# Mutational analysis of a minibinder against an archaeal HPF/RaiA family protein

The starting design is a helical minibinder of 85 residues, modelled against a helix, a strand and the N-terminal segment of an archaeal ribosome-associated protein of the HPF/RaiA family.

Target sequence: MSGGTPKTKPEHIQFVGVSELSPEDQESVSKITTEHYDKIKRSVHNLTNLTVHVKTYQQDGNRKKYSMHVRVDTPTKQQFVSTNSDDWELPKALHKAFEDIMNQIHHKLHTDVSRPS

Starting binder sequence: GPREEIKRIVEENLERFSESPQYNFAVEKYEEIMEKLKGLTEEERREILRYVREEAPKIETGQDFVRMLLEVLRRIERFEREAAQ

A model of the two together, with the target as the first chain:
Amino acid sequence: MSGGTPKTKPEHIQFVGVSELSPEDQESVSKITTEHYDKIKRSVHNLTNLTVHVKTYQQDGNRKKYSMHVRVDTPTKQQFVSTNSDDWELPKALHKAFEDIMNQIHHKLHTDVSRPS
Amino acid sequence: GPREEIKRIVEENLERFSESPQYNFAVEKYEEIMEKLKGLTEEERREILRYVREEAPKIETGQDFVRMLLEVLRRIERFEREAAQ
């Protein structure tokens, strides 16, 4: 650790576009994402990556709008992707993206479990 | 000095939380903090160290650790704004 840069690990949460946010917004993104990470991991039993991309758009009058792109990858090469989760409030946009992800996961699990054996 | 002490405390927690899902984010914030501390006065660095010493023992989770790092950055940015005025 001392004197060297710690290595990042792909199996952890990866953020894109987050460092440009205020520290308060970064904390909110990290907190919400971590809460959903735990739910996602329980639902898919294991994941190899969770990536959260925050896109920030400035509109007339300097009001910011947020668009979230969230991707979950699993060791079995399943991929769940949420796009078009937009909101003027960052936490709302992020929750919408994770709700989309969870709906996709639950639909997949429901379809698989419902098959007659 | 204070920057080296801050580094030591933060690196201990990076090791402690190396398997946490927030690890990569914490590494990014650590690197940003170390760089920004170079631009502060010695008194400002001592203020950051005081905060870190008080809060680091309270850390229980990776999210607690991230919260501390982000609050450190907020305090540094406040000092930077004050210096620019």

In the loop before binder helix 2, P21 forms a backbone hydrogen bond with target I13 and rests against target Y37. On helix 2, F25 lies against target F15, V18, Q26 and S30, while K29 hydrogen-bonds to target S19 and Q26. Binder helix 4 sets Q63, R67, L70 and R74 along the target helix, from K31 to P23.

All structures and outcomes are computed, and none has been confirmed by experiment. Each trial makes one binder mutation in the running best, initially the starting design.

## 1. K29->M

K29->M is predicted to destabilize the complex strongly. Methionine keeps much of lysine's length but lacks the amine that hydrogen-bonds to target S19 and Q26. The variant cannot be placed reliably on the target, so the importance of these bonds is an inference.

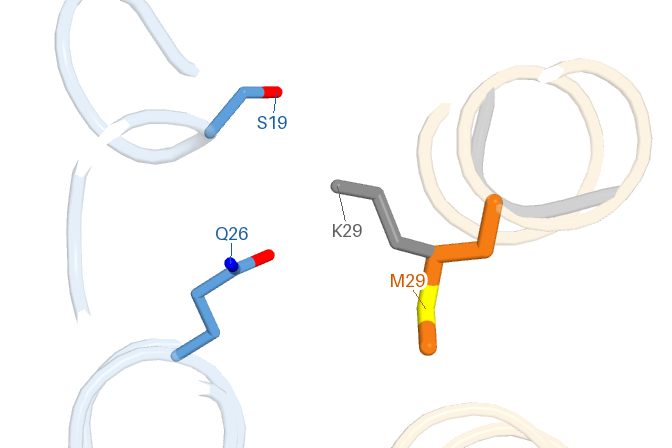
K29->M overlaid on the earlier design's pose, with the old side chain in gray, the new one in orange and target S19 and Q26 in blue. Here and below, any dashes link polar atoms that lie close in one sampled model; the text follows the consensus of the predictions, so the two can differ.

## 2. S20->E

The calculation favors S20->E, which is carried forward. This loop position gives up a backbone hydrogen bond to target H12 and now only grazes it. Elsewhere, binder E28 gains a hydrogen bond to target S19, and binder Q22 loses one to target T34. The benefit may come from a shift in how the binder sits, since the glutamate's own contacts do not explain it.

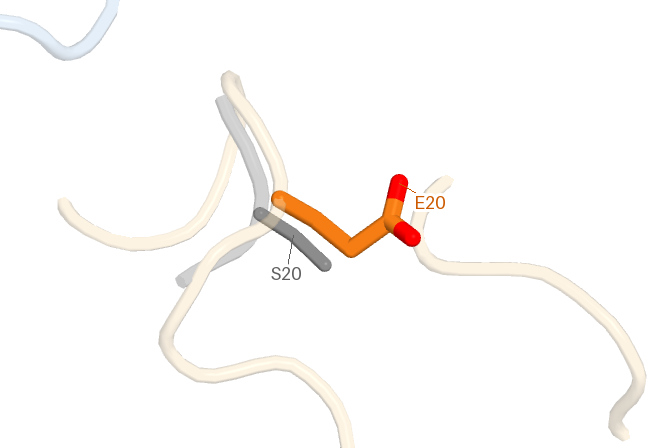
S20->E, with no target residue near enough to be drawn.

## 3. K29->N

K29->N is strongly disfavored by the calculation. Lysine hydrogen-bonds to target Q26 in the running best, whereas asparagine scarcely reaches it, and the bond between binder E28 and target S19 also disappears. The amide is polar but probably too short for this site.

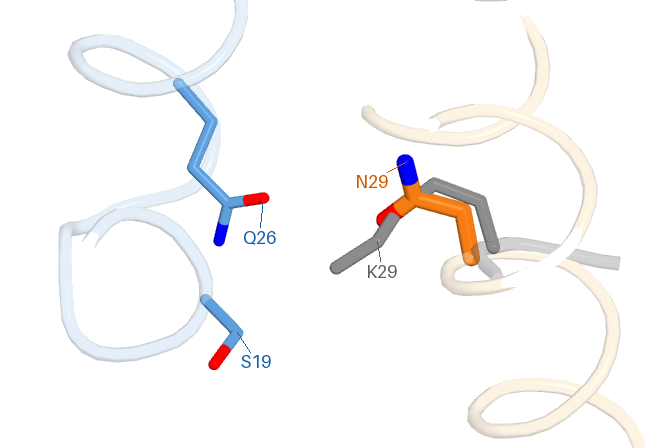
K29->N beside target S19 and Q26.

## 4. K29->H

A large destabilization is predicted for K29->H. Histidine preserves the hydrogen bond to target Q26, and binder L14 gains contact with target P6, but binder E28 again loses target S19. A bond to Q26 alone appears insufficient, which suggests that lysine's reach, flexibility or charge also matters.

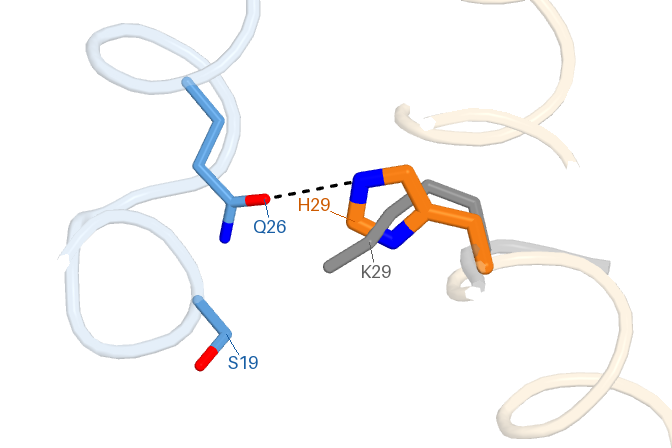
K29->H with target S19 and Q26.

## 5. L70->N

The calculation heavily disfavors L70->N. Leucine on helix 4 lies against target Q26 and E27, and with asparagine no dependable binding arrangement emerges. Leucine probably covers the aliphatic parts of these polar side chains, a role that a small amide fills poorly.

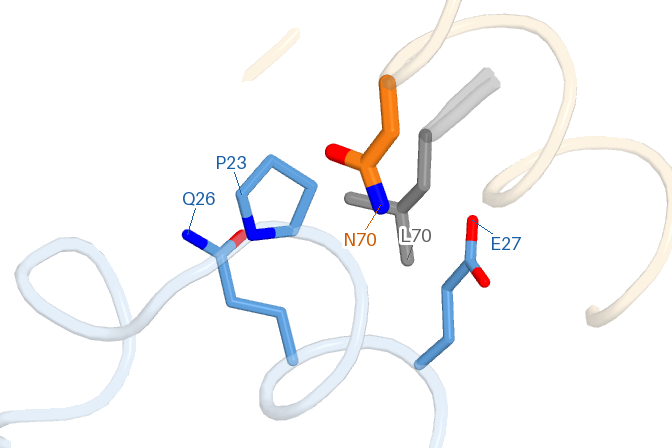
L70->N near target P23, Q26 and E27.

## 6. E71->R

E71->R is predicted to stabilize the complex and joins the running best. The glutamate on helix 4 has no steady target contact, whereas arginine forms a salt bridge with target E27. Binder R74 also gains a salt bridge to target E24, while binder F25 loses contact with target S30. The charge reversal plausibly suits this acidic stretch of the target helix.

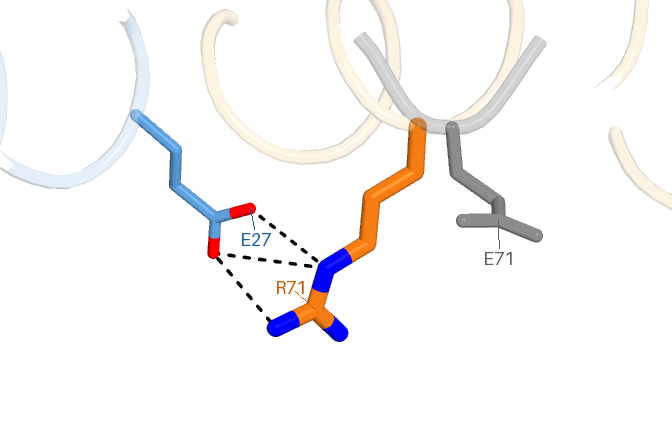
E71->R and target E27.

## 7. N24->W

N24->W is predicted to destabilize the complex severely. Asparagine on helix 2 fits against target T8, K9 and E11 and hydrogen-bonds to the K9 backbone. Tryptophan exchanges all of this for contact with target H12. Binder F25 regains target S30, but binder R71 loses its salt bridge to target E27, suggesting that the bulky ring disturbs the wider interface.

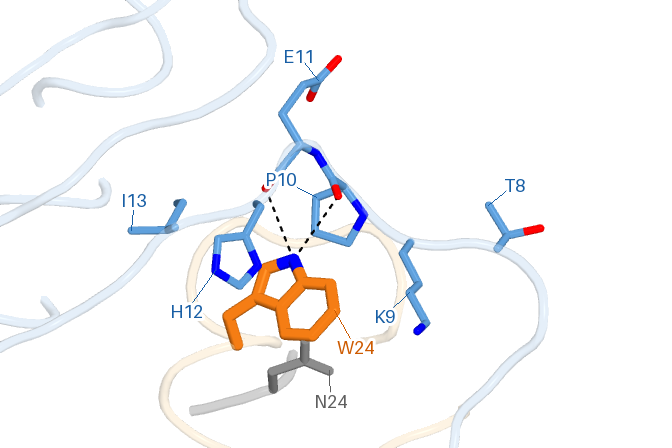
N24->W alongside target residues T8 through I13.

## 8. L73->A

L73->A is sharply disfavored by the calculation. Leucine on helix 4 only brushes target P23, and alanine makes no steady contact. The hydrogen bond from binder K29 to target S19 and the salt bridge from binder R74 to target E24 are both lost. Given so little direct contact, leucine may act by holding neighboring interface residues in place.

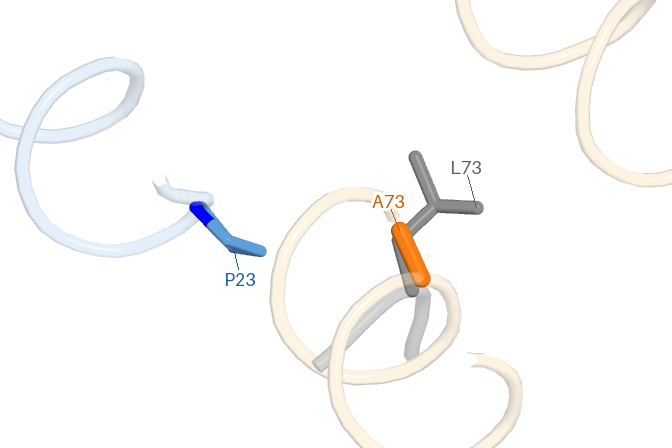
L73->A next to target P23.

## 9. R74->A

R74->A is favored by the calculation and is retained. Arginine on helix 4 touches target P23 and forms a salt bridge with target E24. Alanine keeps only the P23 contact, and binder E15 gains contact with target M1. A small, helix-favoring residue may fit better here, and an exposed salt bridge often contributes little.

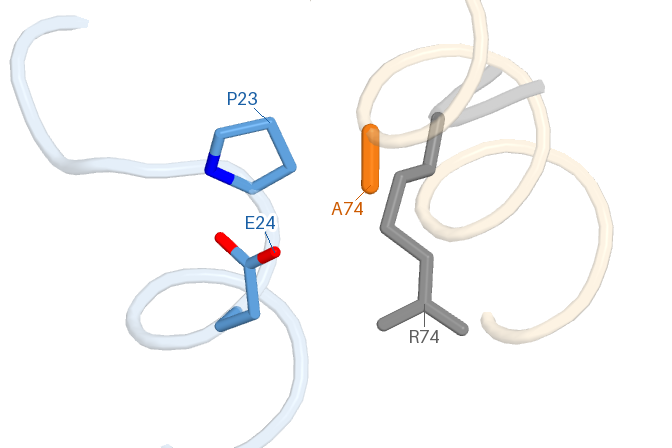
R74->A with target P23 and E24.

## 10. L70->Y

For L70->Y, the prediction is a much less stable complex. Tyrosine keeps the contacts with target Q26 and E27 and extends to target S30. Meanwhile, binder Q63 loses its packing against S30, and binder E15 leaves target M1. The ring may crowd its neighbors; together with the asparagine result, this points to a nonpolar side chain of moderate size.

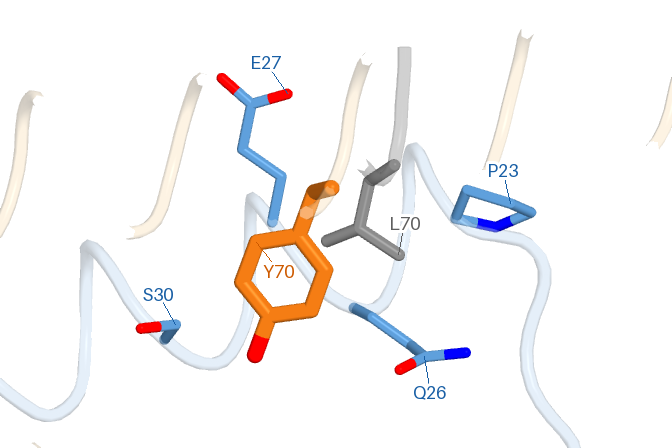
L70->Y among target P23, Q26, E27 and S30.

## 11. Q63->E

Q63->E is essentially neutral in the calculation and is not carried forward. Both side chains hydrogen-bond from helix 4 to target S30 and T34, while packing against target K31 gives way to a hydrogen bond with its backbone. Similar shape and a shared ability to accept bonds from hydroxyl groups probably explain the tolerance.

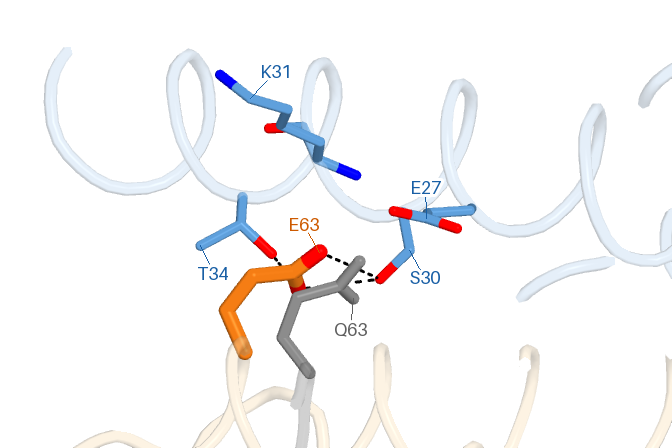
Q63->E with target E27, S30, K31 and T34.

## 12. E28->T

The calculation disfavors E28->T. Glutamate on helix 2 hydrogen-bonds to target S19, whereas threonine makes no lasting target contact. Binder E15 also loses target M1. The short, branched side chain probably cannot reach the target loop, and it is generally less suited to a helix.

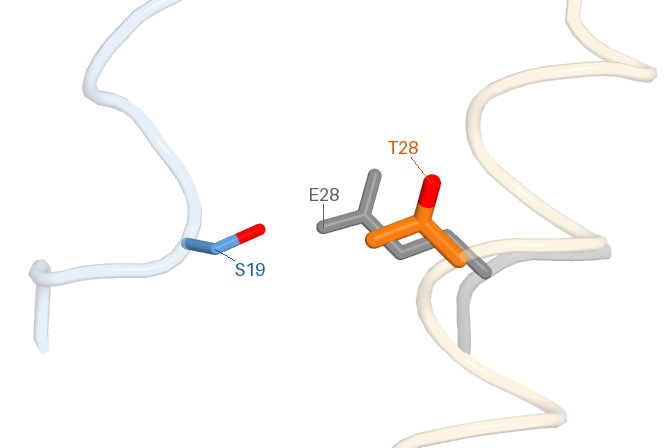
E28->T near target S19.

## 13. E15->L

E15->L leaves predicted stability about the same, and the running best keeps glutamate. This helix 1 residue touches target M1, while leucine finds no steady partner. The M1 contact therefore seems to contribute little, and its loss is unlikely to explain other outcomes.

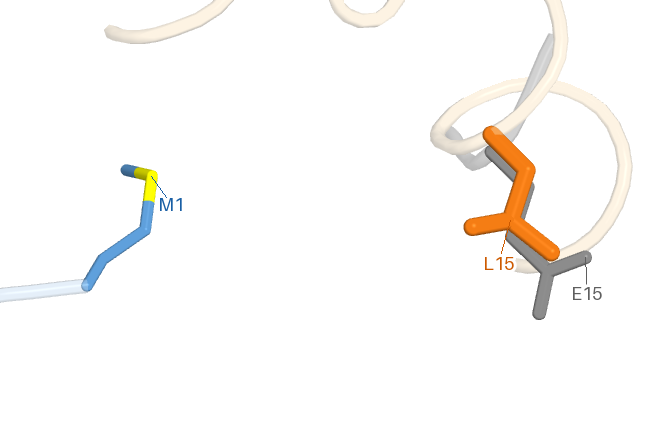
E15->L and target M1.

## 14. F25->W

F25->W is predicted to destabilize the complex greatly. Tryptophan retains phenylalanine's contacts with target F15 and V18 and adds target Q26. However, binder E28 loses its hydrogen bond to target S19, and binder E15 loses target M1. The larger ring may push helix 2 away from the target loop.

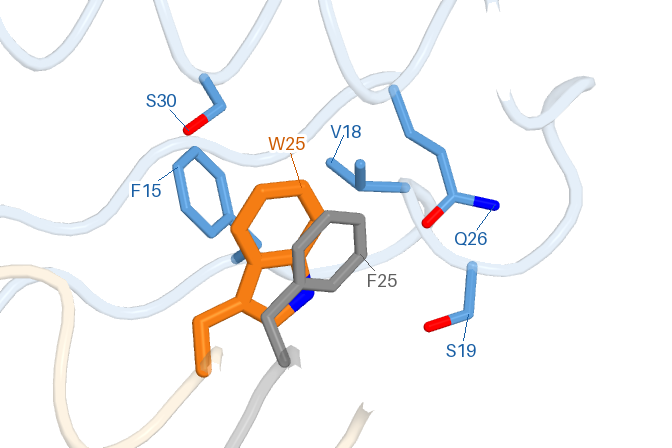
F25->W among target F15, V18, S19, Q26 and S30.

## 15. K29->A

The calculation strongly disfavors K29->A. Alanine cannot supply lysine's hydrogen bonds to target S19 and Q26, and the variant has no well-defined placement. Taken with methionine, asparagine and histidine, this suggests that the site needs both length and a charged hydrogen-bond donor.

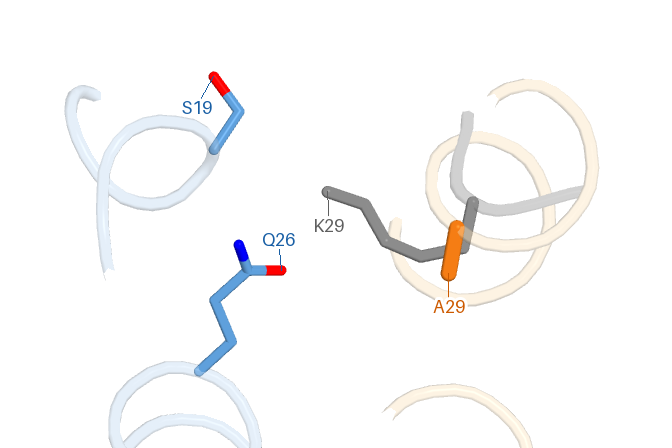
K29->A beside target S19 and Q26.

## 16. A74->L

A74->L is predicted to destabilize the complex. Leucine touches target P23 as alanine does, without gaining another partner, and binder E15 loses target M1. The contacts offer little explanation, although the preference for alanine over both arginine and leucine is consistent with limited room.

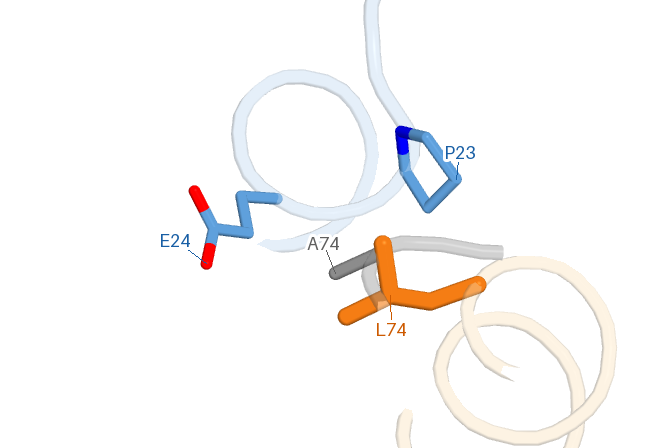
A74->L with target P23 and E24.

## The final design and what the predictions favor

The overall best design carries S20->E, E71->R and R74->A, and is predicted to form a much more stable complex than the starting design, with a confidently modelled interface.

Final binder sequence: GPREEIKRIVEENLERFSEEPQYNFAVEKYEEIMEKLKGLTEEERREILRYVREEAPKIETGQDFVRMLLRVLARIERFEREAAQ

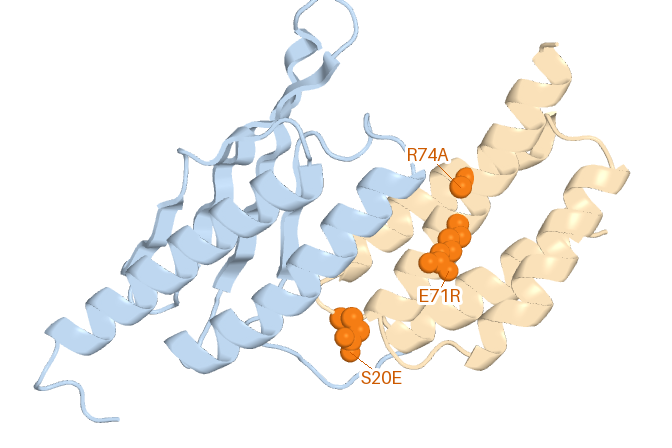
The final complex, with the target in pale blue, the binder in pale orange and the side chains that differ from the start as orange spheres.

The modelled interface rests on binder helices 2 and 4, with binder P21 pairing with the target strand. On helix 2, the predictions favor phenylalanine at 25 against target F15 and V18, glutamate at 28 reaching target S19, and lysine at 29 bonding to target S19 and Q26. Asparagine is much preferred to tryptophan at 24, although it is not among the final contacts.

On helix 4, they favor leucine at 70 over target Q26 and E27, a positive charge at 71 facing E27, and leucine at 73 with a small residue at 74 beside target P23. Position 63 accepts either glutamine or glutamate as a partner for target S30 and T34.

The predictions argue against replacing binder K29, shortening E28 or L73, making position 70 small and polar, or adding bulk at 24, 25, 70 or 74, even where a larger side chain touches more of the target.